Student: The target is a thioredoxin family protein from Cytophagales, with this sequence: MLVKAMGRYQRLFWLFCALPVSVSYAQTATQTPVLLDPNEAFRAAQESGKAVLVVFSGSDWCAPCIRLEREVLADSSFLRYAGEHVILLKADFPQRKKIVQPLQSACEKLADAYNPEGAFPKLLVISPDKKRVAAISSFRQTPATLVAQLQRILELNGR

The starting minibinder has this sequence: DRELQRVLFLFIYHYFRYMFRLENGGDGDDDREEERQYRRQYRLFRELARRYPDETRRYVRQRREKGQLTEDELRQMLQVIEEILQ

Where do they meet?

Tutor: The binder's first helix lies across two target loop segments, F93 to K98 and P116 to F120, and reaches the helical residue D112. Farther along the binder, R63 and Q68 touch target W61. All structures here, and all verdicts on whether binding rises, falls or holds, are computed rather than measured.

Student: The first step is R6F, in the first helix. Is binding stronger or weaker?

Tutor: Much stronger, by prediction. Arginine forms a salt bridge with target D112 and rests on P116. Phenylalanine gives up the bridge but lies against A111, D112 and P116, and its backbone hydrogen bonds to that of P116. Binder F9 also gains target F93, while binder L10 and H14 reach E108, so the ring seems to seat the whole helix better. This becomes the parent sequence.

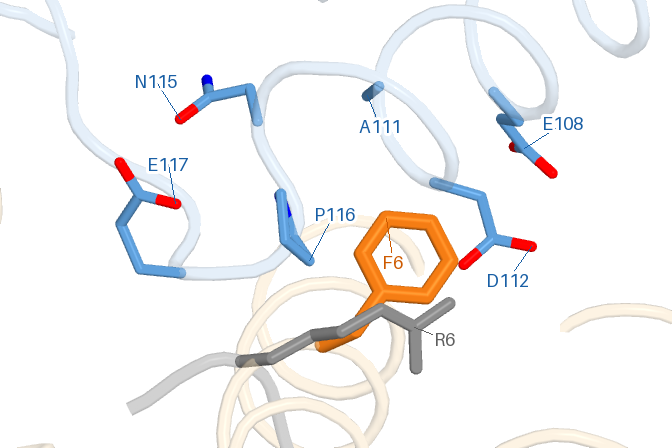
R6F beside target A111, D112 and P116, with the old side chain gray, the new one orange and target residues blue. Here and below, any dashes link polar atoms that lie close in one sampled model; the text follows the consensus of the predictions, so the two can differ.

Student: What does Y13R do to binding?

Tutor: It is predicted to impair it severely. Tyrosine rests against target F93 and Q95, whereas arginine yields no reliable pose. A flexible, charged chain is probably a poor substitute for a ring beside F93. Y13 stays.

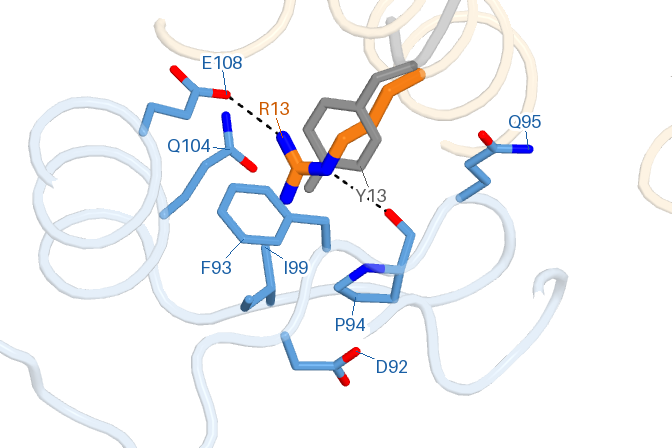
Y13R with target F93, P94 and Q95.

Student: Is R17I, one helical turn along, favourable?

Tutor: No, it is predicted to be highly unfavourable. Arginine hydrogen bonds to the backbone of target P94 and K97 and lies along Q95 and I99. Isoleucine, short and without side-chain donors, only grazes the target. Elsewhere, binder Y59 and R63 lose their hydrogen bonds to the backbone of target E117 and G118. R17 stays.

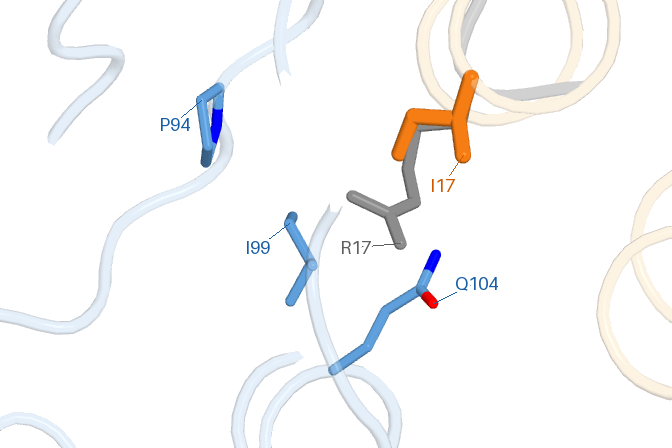
R17I near target P94, I99 and Q104, with the old binder overlaid on the new pose.

Student: Does Q5L reduce affinity?

Tutor: No, it raises the predicted affinity. Both side chains lean on target E117, and a backbone hydrogen bond from binder G67 to target A63 disappears, so the contacts don't explain the gain. Leucine may stabilize the helix or better cover the nonpolar stem of E117. Q5L joins the parent sequence.

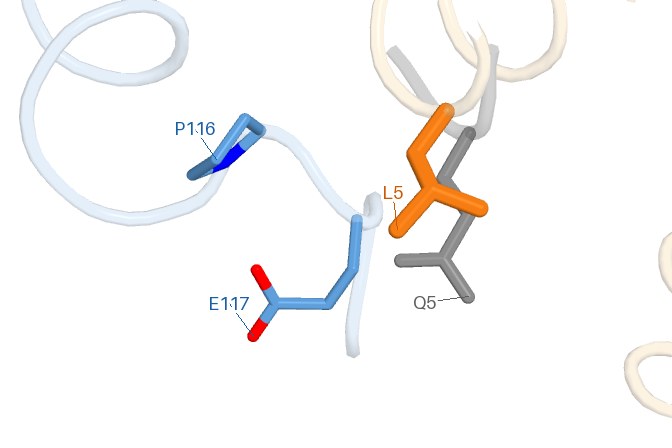
Q5L beside target P116 and E117.

Student: What is your best estimate for Q37R, in the second helix?

Tutor: It weakens binding, by this estimate. Glutamine has no lasting target contact. Arginine hydrogen bonds to target Q101 and S105, touches Q104 and forms a salt bridge with E108. However, binder Y59 and R63 lose their backbone partners, so the new contacts may come at the expense of better ones. Q37 stays.

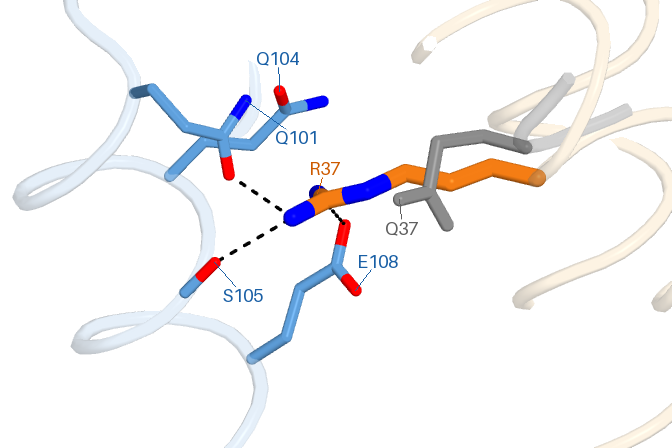
Q37R with target Q101, Q104, S105 and E108.

Student: Does R17Y help or hurt?

Tutor: It hurts predicted binding badly, and no dependable pose emerges. A rigid ring with one hydroxyl presumably cannot reproduce arginine's hydrogen bonds to both P94 and K97 in the target loop. The parent sequence is unchanged.

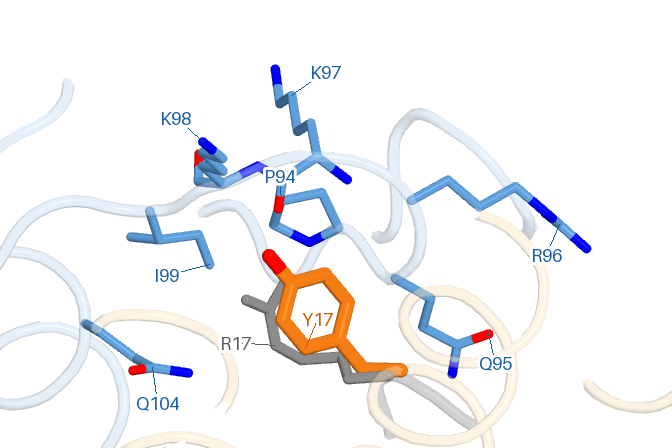
R17Y near target P94, Q95, K97 and I99, with the variant overlaid on the earlier pose.

Student: With L5 in place, is binding stronger or weaker after F6R?

Tutor: Far weaker, in the model. The salt bridge with target D112 returns, but the contacts with A111 and P116 go. Binder F9 also leaves target F93, and L10 leaves E108. Covering this patch appears to matter more than pairing its charge, so F6 stays.

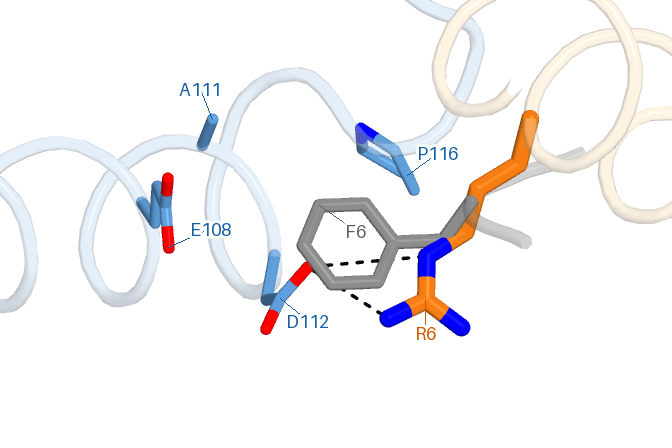
F6R with target A111, D112 and P116.

Student: What does F20W do?

Tutor: It leaves predicted binding about the same. Phenylalanine lies against target R96, and the larger tryptophan touches K97 as well. Extra contact with a flexible lysine may be worth little. The parent sequence keeps F20.

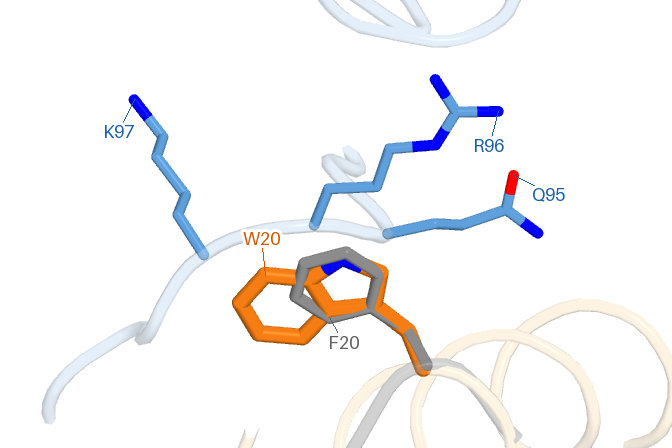
F20W beside target R96 and K97.

Student: Is R17Q a favourable mutation?

Tutor: No, the prediction is strongly unfavourable. Glutamine keeps the hydrogen bonds to the backbone of target P94 and K97 and adds one to I99. But the pose shifts: binder residues 13 and 17 leave target Q95, and Y59 and R63 lose their backbone bonds. Arginine's length, and perhaps its charge, seems to matter alongside its donors. R17 stays.

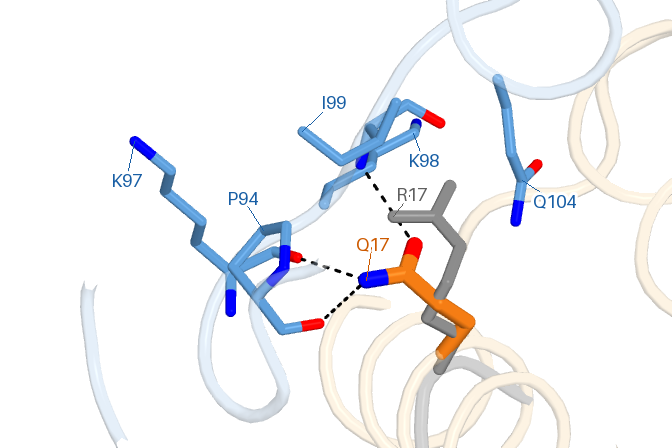
R17Q with target P94, K97 and I99, with the old binder overlaid on the new pose.

Student: Does F6H reduce affinity?

Tutor: Yes, the computed affinity falls sharply. Histidine keeps phenylalanine's contacts with target D112 and P116 and even hydrogen bonds to D112, but it misses A111, and binder L10 loses E108. A smaller, polar ring apparently suits this patch poorly. F6 stays.

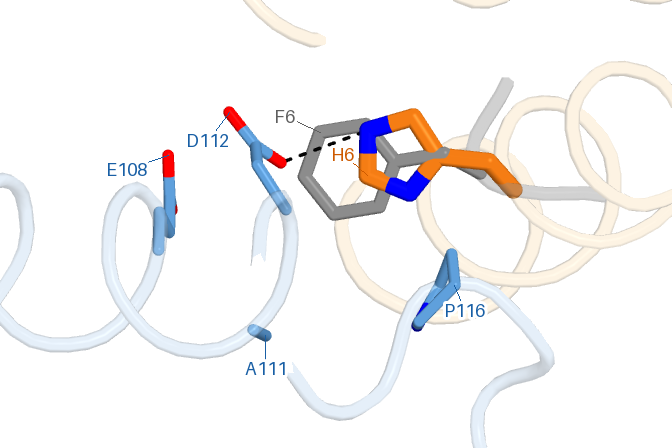
F6H beside target A111, D112 and P116.

Student: What is your estimate for Q68L, in a binder loop?

Tutor: It strengthens binding, by this estimate. Glutamine sits against target W61 and F120 and hydrogen bonds to the F120 backbone. Leucine loses that bond but keeps both neighbours, and a nonpolar side chain plausibly suits two aromatic rings better. Q68L enters the parent sequence.

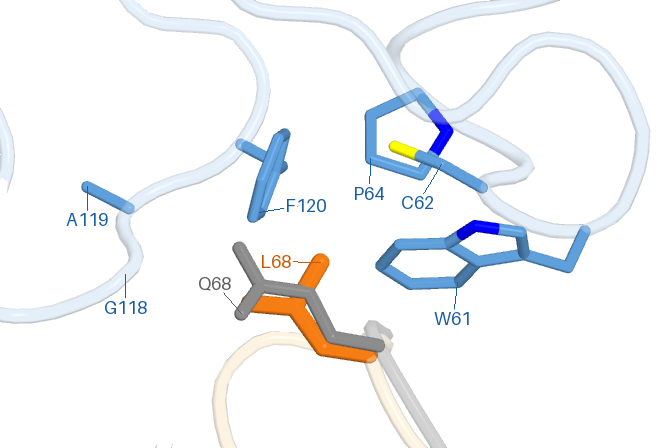
Q68L with target W61 and F120.

Student: Does D30N, in the second helix, help or hurt?

Tutor: Neither, by prediction. Aspartate and asparagine both touch target K98, which suggests the negative charge contributes little here. D30 stays.

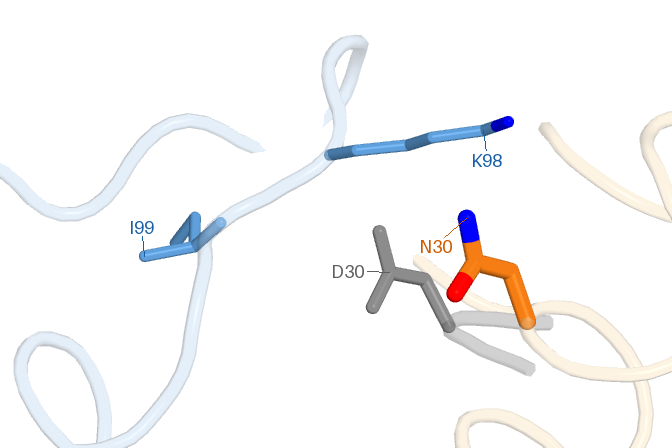
D30N near target K98 and I99.

Student: Is binding stronger or weaker with E34D?

Tutor: It is predicted to be about equal. Glutamate only brushes target Q104, and the shorter aspartate has no persistent contact, so there seems little to lose. Binder R17 comes off target I99 without evident cost. E34 stays.

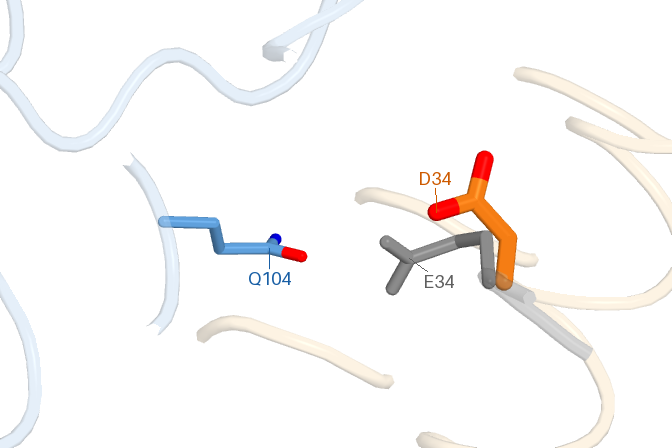
E34D near target Q104.

Student: Back in the first helix, what does F9N do?

Tutor: It greatly impairs modelled binding. Phenylalanine contacts target F93, G118 and F120, joining both loop segments. With the small, polar asparagine there is no trustworthy pose, probably because that hydrophobic surface is left uncovered. F9 stays.

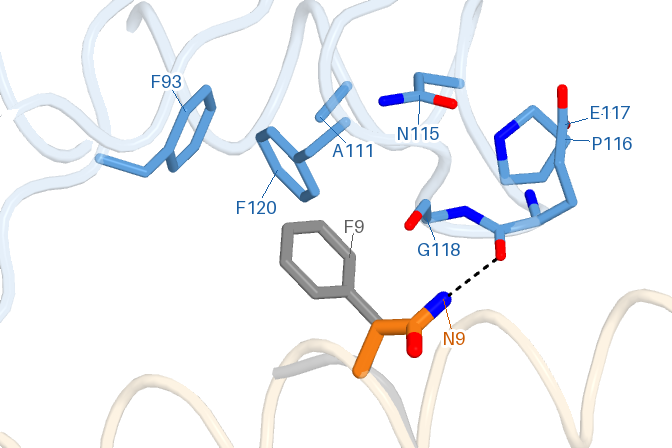
F9N with target F93, G118 and F120.

Student: Is Y13H favourable?

Tutor: It is predicted to be neutral. Histidine keeps the contact with target F93 but loses tyrosine's contact with Q95 and its hydrogen bond to the P94 backbone. Binder R21 also no longer sits near the like charge of K98. Together with Y13R, this suggests a ring against F93 is what counts. Y13 stays.

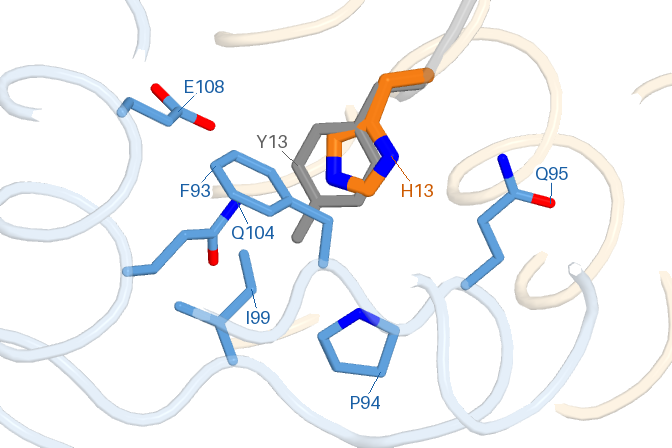
Y13H with target F93, P94 and Q95.

Student: Does F9T reduce affinity?

Tutor: Yes, the expected affinity drops steeply. Threonine retains only target G118, losing both F93 and F120, and binder Y13 loses its bond to P94. Like asparagine, it seems too small and polar to replace the ring. F9 stays.

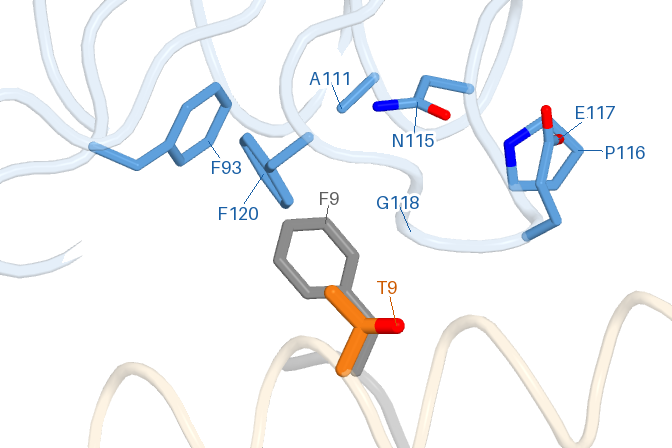
F9T beside target F93, G118 and F120.

Student: What is your estimate for F6M?

Tutor: It preserves binding, by this estimate. Methionine matches phenylalanine's contacts with target A111, D112 and P116, including the backbone hydrogen bond. Given the arginine and histidine results, the need appears to be nonpolar bulk, aromatic or not. The parent sequence keeps F6.

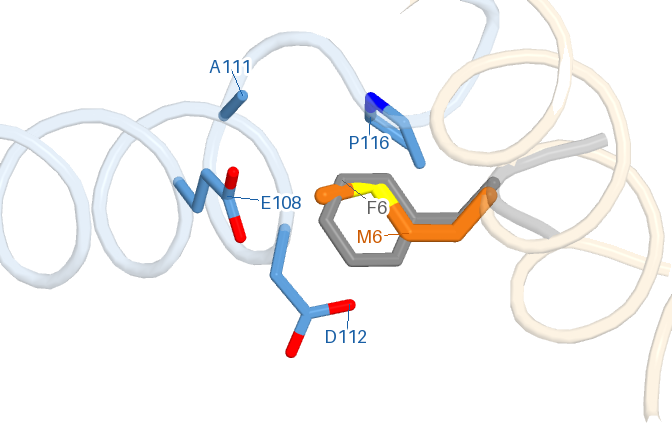
F6M with target A111, D112 and P116.

Student: Which design is best overall?

Tutor: The one carrying Q5L/R6F/Q68L, with a confidently modelled interface and far better predicted binding than the start. Its sequence is: DRELLFVLFLFIYHYFRYMFRLENGGDGDDDREEERQYRRQYRLFRELARRYPDETRRYVRQRREKGLLTEDELRQMLQVIEEILQ

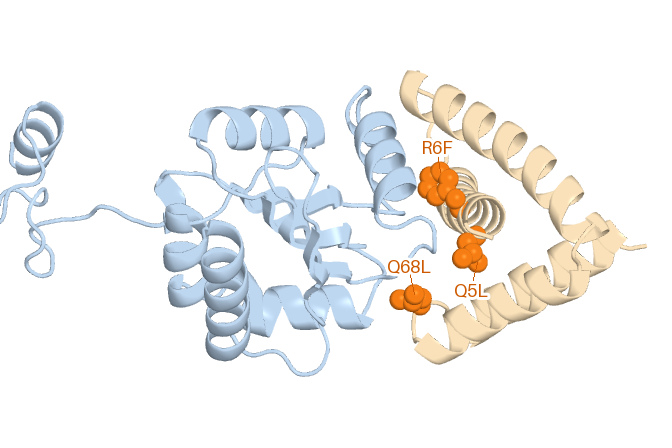
The final complex, with the target pale blue, the binder pale orange and the side chains that differ from the start as orange spheres.

Student: What does this target want from a binder?

Tutor: The predictions favor an interface carried by binder positions 6, 9, 13 and 17, along one face of the first helix. They prefer phenylalanine or methionine at 6, over target A111 and P116, and phenylalanine at 9, against F93 and F120. Position 13 does best with a ring against F93, either tyrosine or histidine, and 17 with arginine reaching the backbone of P94 and K97. Leucine improves on glutamine at 5, beside target E117, and at 68, against W61 and F120. Positions 20, 30 and 34 tolerate the conservative mutations tried.

The predictions argue against polar or charged side chains at 6, small polar ones at 9, arginine at 13 or 37, and isoleucine, tyrosine or glutamine at 17. An added salt bridge or hydrogen bond is a poor trade here when it costs nonpolar contact or disturbs the rest of the interface.